Interviewer: What is the target, and where does the binder sit?

Designer: It is thioredoxin from Thermosphaera aggregans, possibly one domain of the protein. The binder, a nanobody, is modelled against the N-terminus, an early helix, and a loop running from another helix into a strand.

Interviewer: The target sequence is MYELNSREEFERALTANELVIIEYYYPGSKESSILSETIKELEKHIDPNIFVCKVNALREDITGEKLSPTPLIRVYYKGAMIFEQKGVFENLDLNVQVLRRGIRSTLASKGVKIRV

The starting nanobody is QVQLQESGGGLVQAGGSLRLSCAASGRTSSIKAMGWFRQAPGKEREFVAAILWLFDSTKYVDSVKGRFTISRDNSKNTVYLEMNSLKPEDTAVYYCGASKRNRGVSDDPEDYAYWGQGTQVTVSS

This is the structural model for those sequences.
């Protein structure tokens, strides 16, 4: 998974890609590790054109905001956030199903036909 | 949909240098990463280096680190492999691959949808 290392990269990820999934991770967090494994499994099922990446949530200079100390996933469509989930379940399969349903629902409400 | 054309291979003495090029044409907007692989006679195709199309993210096999440099020129839809301090063990056909997967750099040939015809590199001792 590509890690965004600057504000310029963060903004370019959003402007250069139609759909972006960003993991906001905390270094050394067990919940972040579970979310990373969840996203690895999710990647197998989704449109190959979707950009999947991560950012250190402690890097306010990159994210532009101060975030709560919990793992976070956001989905961006044409540069705008359309989906956010805070936290993660222990069960990997449950996490994947919850993410897929939530993202699909949001995309459907906007008439967006991208496979998730 | 994407055609890849390698060039720049040849015969060189050990310690020498070569620069490979791989030019992409067709639906180049689908390319998310490009890589170099090599295959010596009787061996499986092995990963050499890869670069992400959007960012300057690179990956190398350990045996070429410090000797080979991958780079790109997006305006020409071209990637390069600058090979320095060449060894006889570097002798192989070098293949360029292009990936449609927007997941970062990969060393797995199954992640590459398009391939060139290859260019021969021969390093004499």
């Amino acid at each position: 998974m590509y890690e965004l290392n600057s504000r310029e990269e963060f903004e370019r990820a959003l402007t250069a890609n139609e759909l972006v999934i960003i993991e906001y991770y905390y270094p050394g967090s067990k919940e972040s590790s579970i979310l990373s494994e969840t996203i690895k499994e999710l990647e197998k099922h989704i449109d190959p054109n979707i950009f999947v990446c991560k950012v250190n949530a402690l890097r306010e200079d990159i994210t532009g905001e101060k975030l709560s100390p919990t793992p976070l996933i956001r989905v961006y469509y044409k540069g705008a956030m359309i989906f956010e989930q805070k936290g993660v379940f222990e069960n990997l399969d449950l996490n994947v199903q919850v993410l897929r349903r939530g993202i699909r629902s949001t995309l459907a409400s906007k008439g967006v036909k991208i496979r998730v | 949909q994407v055609q890849l054309q390698e060039s720049g291979g040849g015969l060189v003495q050990a310690g020498g240098s070569l620069r490979l090029s791989c030019a992409a044409s067709g639906r180049t907007s689908s390319i998310k990463a490009m890589g170099w692989f090599r295959q010596a006679p009787g061996k499986e195709r092995e990963f050499v280096a890869a670069i992400l199309w959007l960012f300057d993210s690179t990956k190398y096999v350990d045996s070429v680190k410090g000797r080979f440099t991958i780079s790109r020129d997006n305006s020409k839809n071209t990637v390069y492999l600058e090979m320095n301090s060449l060894k006889p063990e570097d002798t192989a056909v070098y293949y360029c691959g292009a990936s449609k997967r927007n997941r970062g750099v990969s060393d797995d040939p199954e992640d590459y949808a398009y391939w060139g015809q290859g260019t021969q590199v021969t390093v004499s001792s």

How do they meet?

Designer: Numbering is sequential along each chain, with no antibody scheme. The binder's CDR2 residues L52, L54, F55 and S57 cover target Y2, E9, R12, A13, A16 and F51. In CDR3, N102 and R103 hydrogen-bond to the target stretch from E43 to V52, while CDR1's K32 bonds to target N49. Every structure, gain and loss here is computed, not measured.

Interviewer: What does N102L do in CDR3?

Designer: It is predicted to be severely damaging. The binder's asparagine hydrogen-bonds to target N17 and the backbone of N49, and its own backbone pairs with P48 and V52. The mutant has no reliable pose, plausibly because leucine lacks the amide for those side-chain bonds.

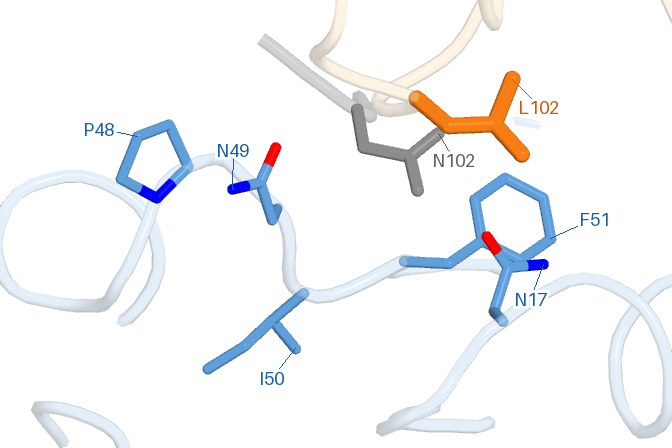
N102L beside target N17, P48, N49, I50 and F51, with the old side chain gray, the new one orange and target residues blue. Here and below, any dashes link polar atoms that lie close in one sampled model; the text follows the consensus of the predictions, so the two can differ.

Interviewer: And S57P in CDR2?

Designer: Predicted affinity falls steeply. The serine rests against target Y2, and with proline no convincing complex emerges. Proline removes a hydroxyl and constrains the backbone, and either change could matter.

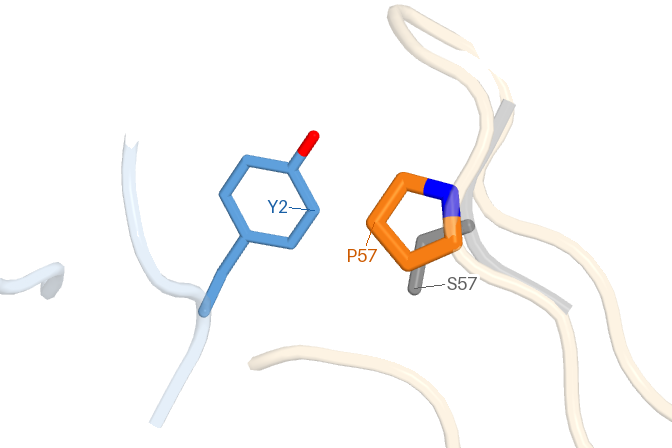
S57P overlaid on the parent pose, near target Y2.

Interviewer: How does R101S+R103K fare?

Designer: It ranks far lower, with no dependable pose. Binder R101 only grazes target P48, but R103 hydrogen-bonds to the backbone of E43, I46, D47, P48 and I50. Lysine keeps the charge without arginine's broad array of hydrogen-bond donors. That is a likely cause, though the swaps aren't separated.

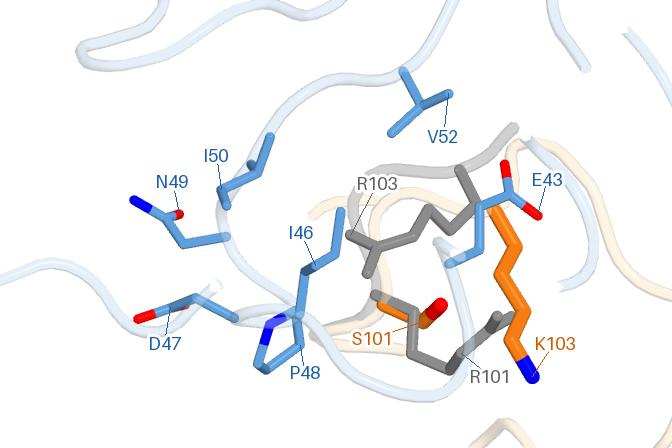
R101S+R103K overlaid on the parent pose, with target E43, I46, D47, P48 and I50.

Interviewer: What about L54F in CDR2?

Designer: It is expected to reduce affinity. Leucine lies against target R12 and A16. Phenylalanine keeps A16 but trades the R12 packing for a backbone hydrogen bond, suggesting that the ring fits less well along this helix.

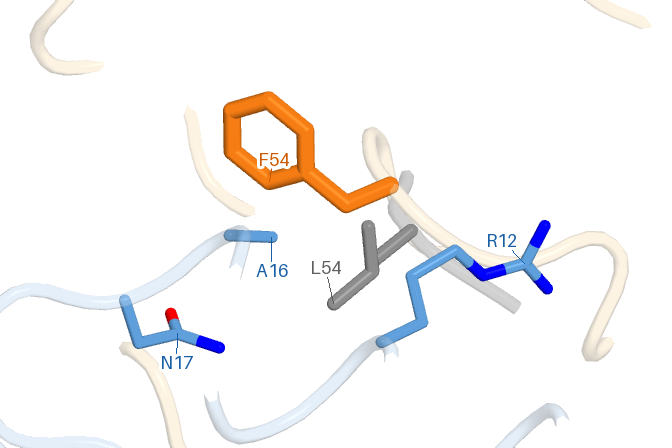
L54F with target R12, A16 and N17.

Interviewer: Next door, F55I?

Designer: That mutant ranks much lower. The binder's phenylalanine spans target Y2, E9, R12, A13 and F51, while isoleucine yields no trustworthy pose. A shorter, branched side chain probably cannot cover the same patch.

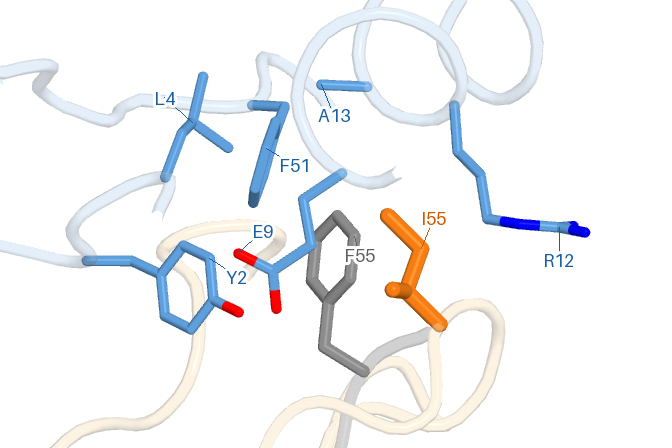
F55I with target Y2, L4, E9, R12, A13 and F51.

Interviewer: What happens with N102I?

Designer: Predicted affinity drops sharply, and the binder's placement becomes uncertain. Like leucine, isoleucine cannot reproduce the asparagine's side-chain bonds to target N17 and N49, which points again to a need for polarity.

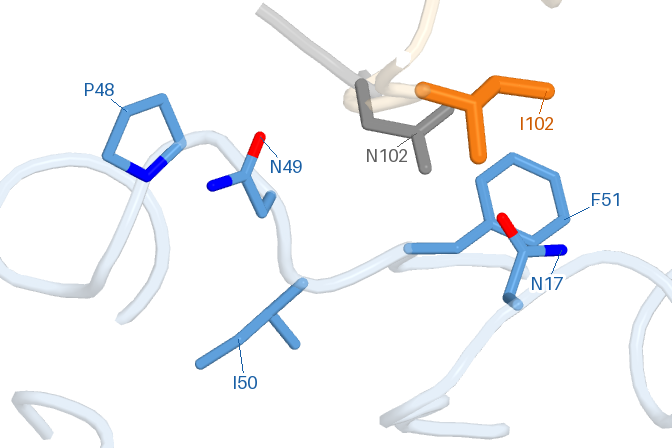
N102I with target N17, P48, N49, I50 and F51.

Interviewer: And K100L in CDR3?

Designer: It is predicted to be advantageous, and the mutant becomes the parent sequence. Both side chains merely brush target P48, so any benefit seems indirect. Elsewhere, binder L54 shifts from target A16 to F51, F55 reaches L4, and S57 hydrogen-bonds to Y2, while K32 loses its bond to N49.

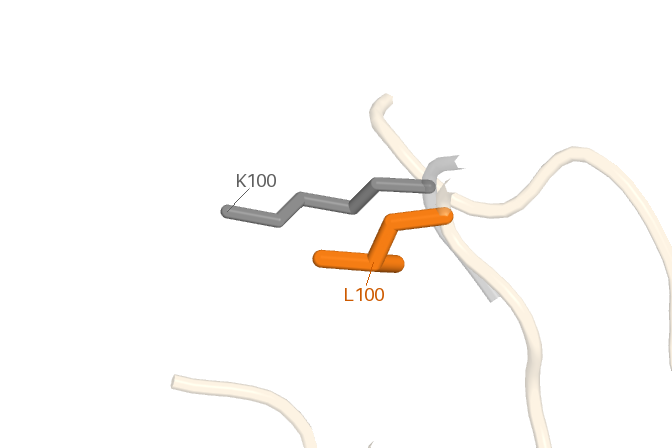
K100L, with no target residue close enough to be drawn.

Interviewer: On that background, what does F55H do?

Designer: It is expected to reduce affinity greatly. The contacts of F55, now including target L4, give way to an uncertain pose. Histidine is aromatic but smaller and more polar, so a ring alone appears insufficient.

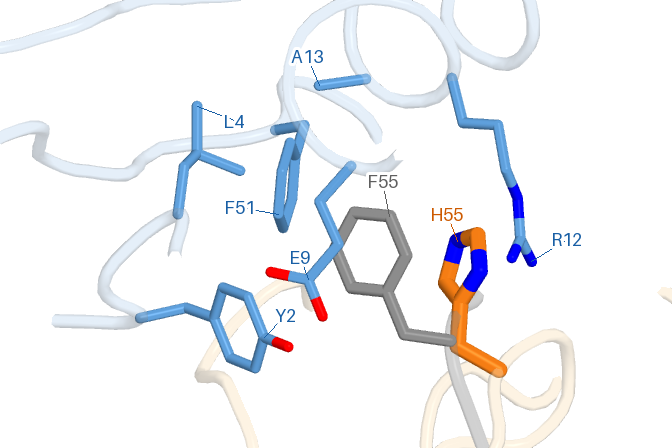
F55H overlaid on the parent pose, with target Y2, L4, E9, R12, A13 and F51.

Interviewer: And L54I+F55K together?

Designer: The pair ranks far lower and has no credible pose. In the parent sequence, both binder residues lean on target F51. Lysine puts a charge into that hydrophobic contact, near target R12, which may be the trouble, but the isoleucine's share is unknown.

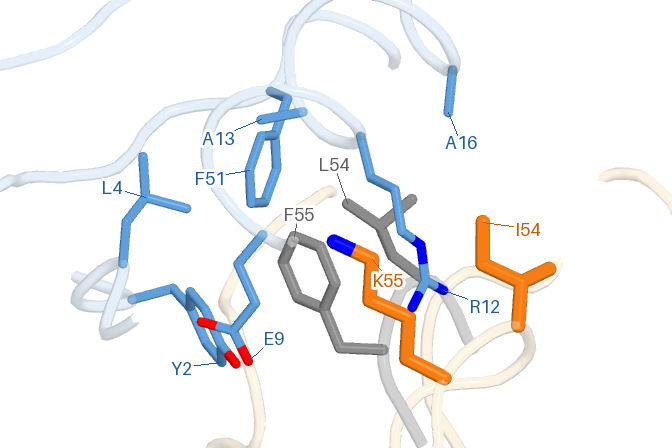
L54I+F55K overlaid on the parent pose, with target Y2, E9, R12, A16 and F51.

Interviewer: How about S57R+G104R?

Designer: It is predicted to be highly damaging. Binder S57 bonds to and rests on target Y2, while G104 in CDR3 skims Y2 and F51. No reliable complex results. The arginines may crowd these small positions, though neither can be singled out.

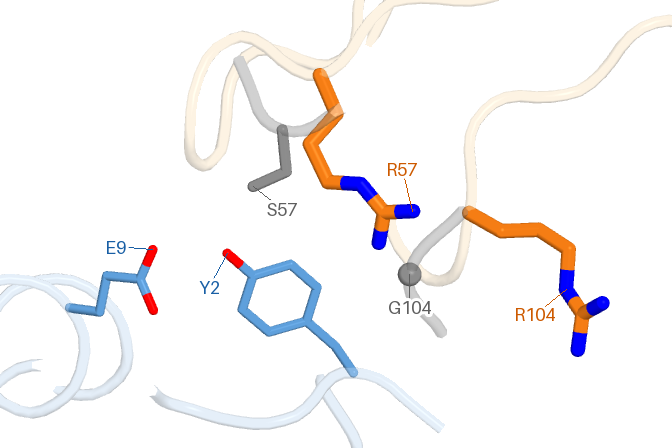
S57R+G104R with target Y2 and E9.

Interviewer: What comes of L100V+R103W?

Designer: Predicted affinity falls a long way, leaving no well-defined pose. Binder L100 hardly meets target P48, so suspicion rests on replacing R103, whose bonds to the target backbone tryptophan could scarcely reproduce. The valine may contribute too.

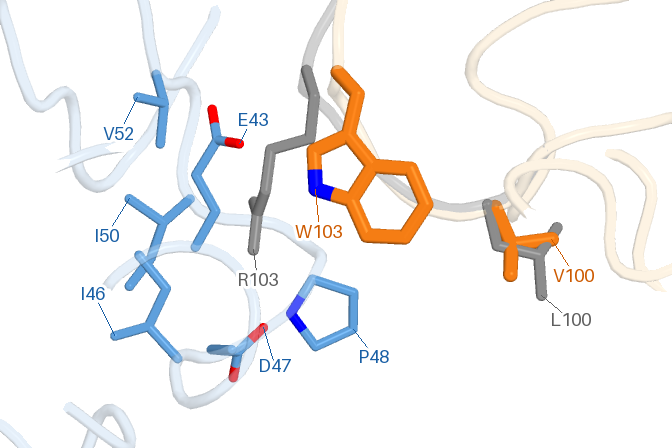
L100V+R103W overlaid on the parent pose, with target E43, I46, D47, P48, I50 and V52.

Interviewer: And F55M?

Designer: It ranks much lower. Methionine retains target R12, A13 and F51 but gives up Y2, L4 and E9. Binder L54 also leaves F51, although L52 reaches it and K32 regains N49. A flexible chain seems a poor substitute for the broad ring.

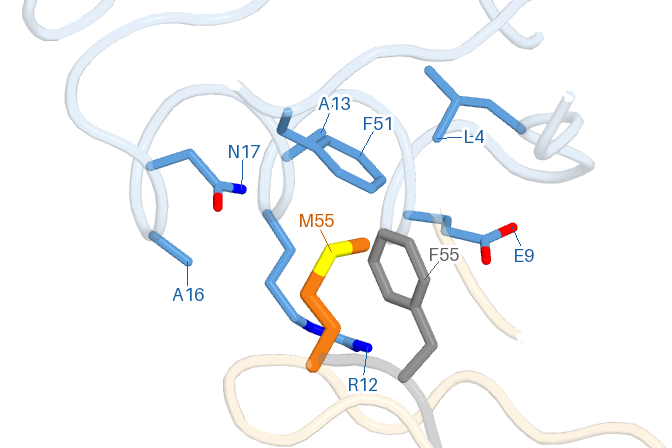
F55M with target L4, E9, R12, A13 and F51.

Interviewer: What does L52F do in CDR2?

Designer: It is expected to enhance affinity, and joins K100L in the parent sequence. Leucine touches target Y2, whereas phenylalanine reaches both Y2 and F51, plausibly bridging their rings. Binder K32 regains its bond to N49, while S57 loses its bond to Y2 and R103 its bond to I46.

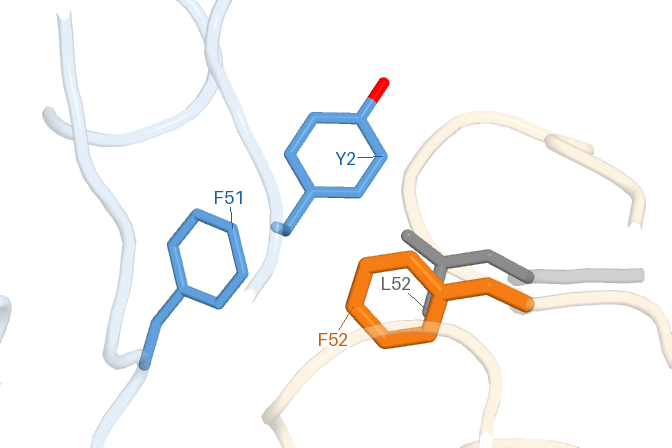
L52F with target Y2 and F51.

Interviewer: And M34T+S99D, in CDR1 and CDR3?

Designer: Predicted affinity rises, so both swaps enter the parent sequence. Neither position touches the target steadily, before or after, and the bonds from binder K32 to N49 and R103 to D47 disappear. The contacts don't explain this gain, and neither swap can claim it alone.

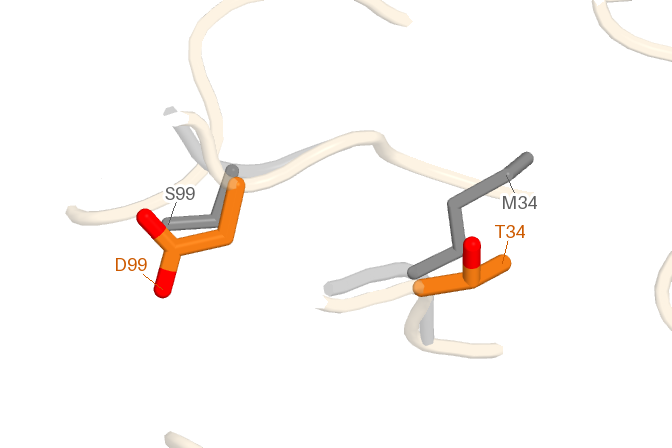
M34T+S99D, with no target residue close enough to be drawn.

Interviewer: How does F55L compare?

Designer: It ranks lower. Leucine keeps target Y2, E9 and R12 but loses L4 and F51. It is hydrophobic, yet apparently too small to span the whole patch.

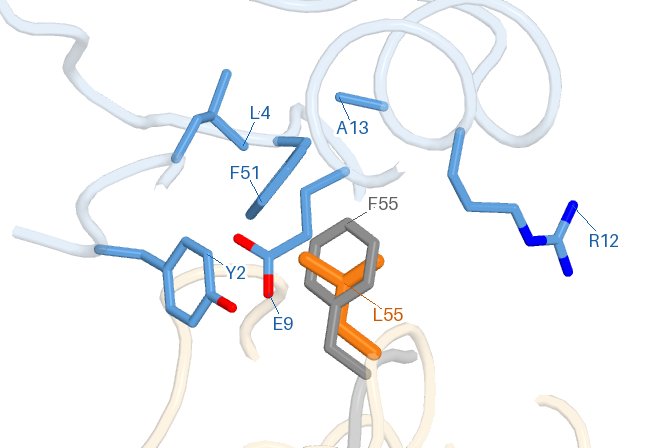
F55L with target Y2, L4, E9, R12, A13 and F51.

Interviewer: What about G104V?

Designer: It is predicted to be damaging. Glycine only grazes target Y2, while valine presses against M1 and Y2, and binder R103 gains a salt bridge to E43. However, S57 loses its packing on Y2, and R103 its packing on P48. The added bulk may displace its neighbours.

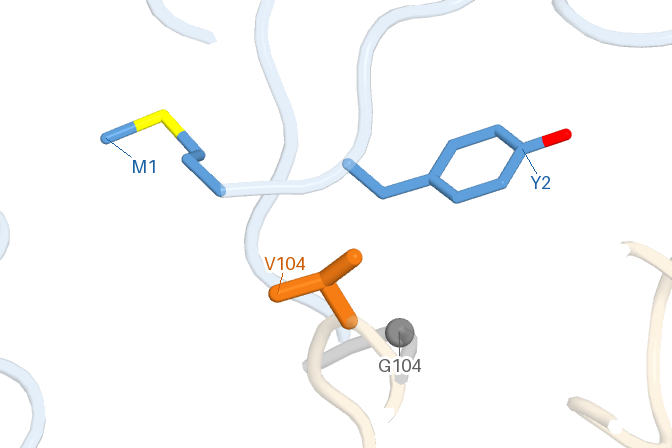
G104V with target M1 and Y2.

Interviewer: And K32S+N102L?

Designer: The pair is expected to reduce affinity substantially. Serine loses the lysine's faint contact with target N49. Leucine preserves backbone pairing with P48 and V52 and packing on N49 and F51, but the hydrogen bonds to N17 and N49 vanish. Binder R101 also replaces R103 against P48. With N102L alone also ranking far lower earlier, the missing amide is the likelier cause.

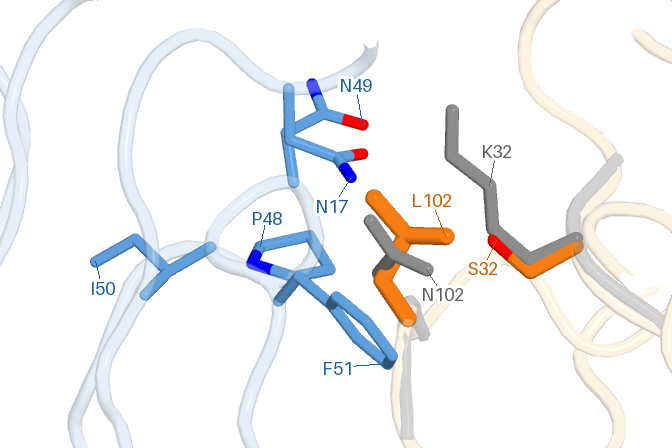
K32S+N102L with target N17, P48, N49, I50 and F51.

Interviewer: What does F52T do?

Designer: Predicted affinity falls sharply. Phenylalanine covers target Y2 and F51, while threonine makes no lasting contact. Binder L54 leaves F51 for A16 and a backbone bond to R12, and R103 regains its bond to I46. The order of phenylalanine, leucine, then threonine suggests this position rewards hydrophobic surface.

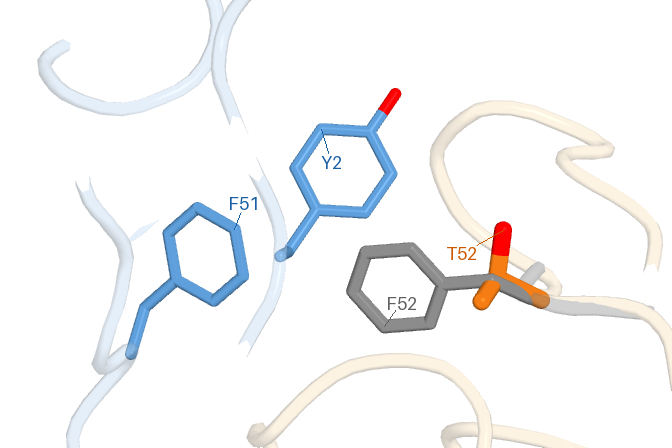
F52T with target Y2 and F51.

Interviewer: Which design comes out best overall?

Designer: The one carrying M34T+L52F+S99D+K100L. It ranks far higher than the start and has a confidently predicted interface, though real binding is unknown.

Its sequence is QVQLQESGGGLVQAGGSLRLSCAASGRTSSIKATGWFRQAPGKEREFVAAIFWLFDSTKYVDSVKGRFTISRDNSKNTVYLEMNSLKPEDTAVYYCGADLRNRGVSDDPEDYAYWGQGTQVTVSS

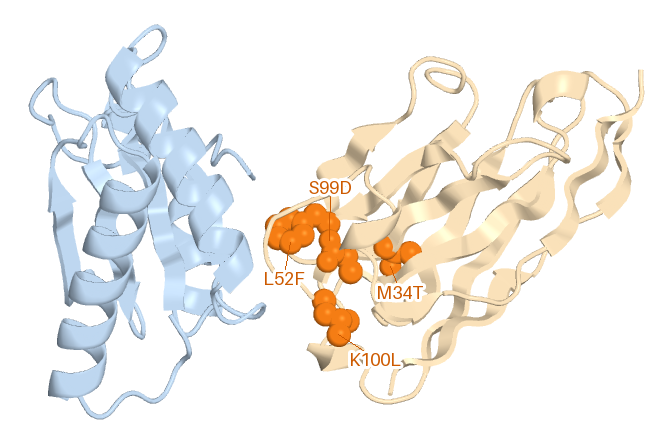
The whole final complex, with the target pale blue, the binder pale orange and side chains that differ from the start as orange spheres.

Interviewer: So what does this target want from a binder?

Designer: The predictions favor hydrophobic cover around target Y2 and F51. That means phenylalanine at binder position 52, bridging them, and at 55, extending to L4, E9 and R12. Leucine is preferred over phenylalanine at 54, against R12 and F51.

At the target's loop, they favor hydrogen bonding. Binder N102 links to target N17 and the backbone of P48, N49 and V52. R103 bonds to the backbone of E43, P48 and I50, although it is only ever replaced alongside another swap. Leucine at binder position 100 and the pair T34 and D99 are also favored, with little or no direct contact.

The predictions argue against smaller or more polar residues at binder positions 52 and 55, aliphatic ones at 102, and giving up R103. They also favor keeping S57 and G104 beside target Y2, avoiding proline at 57 and extra bulk at 104.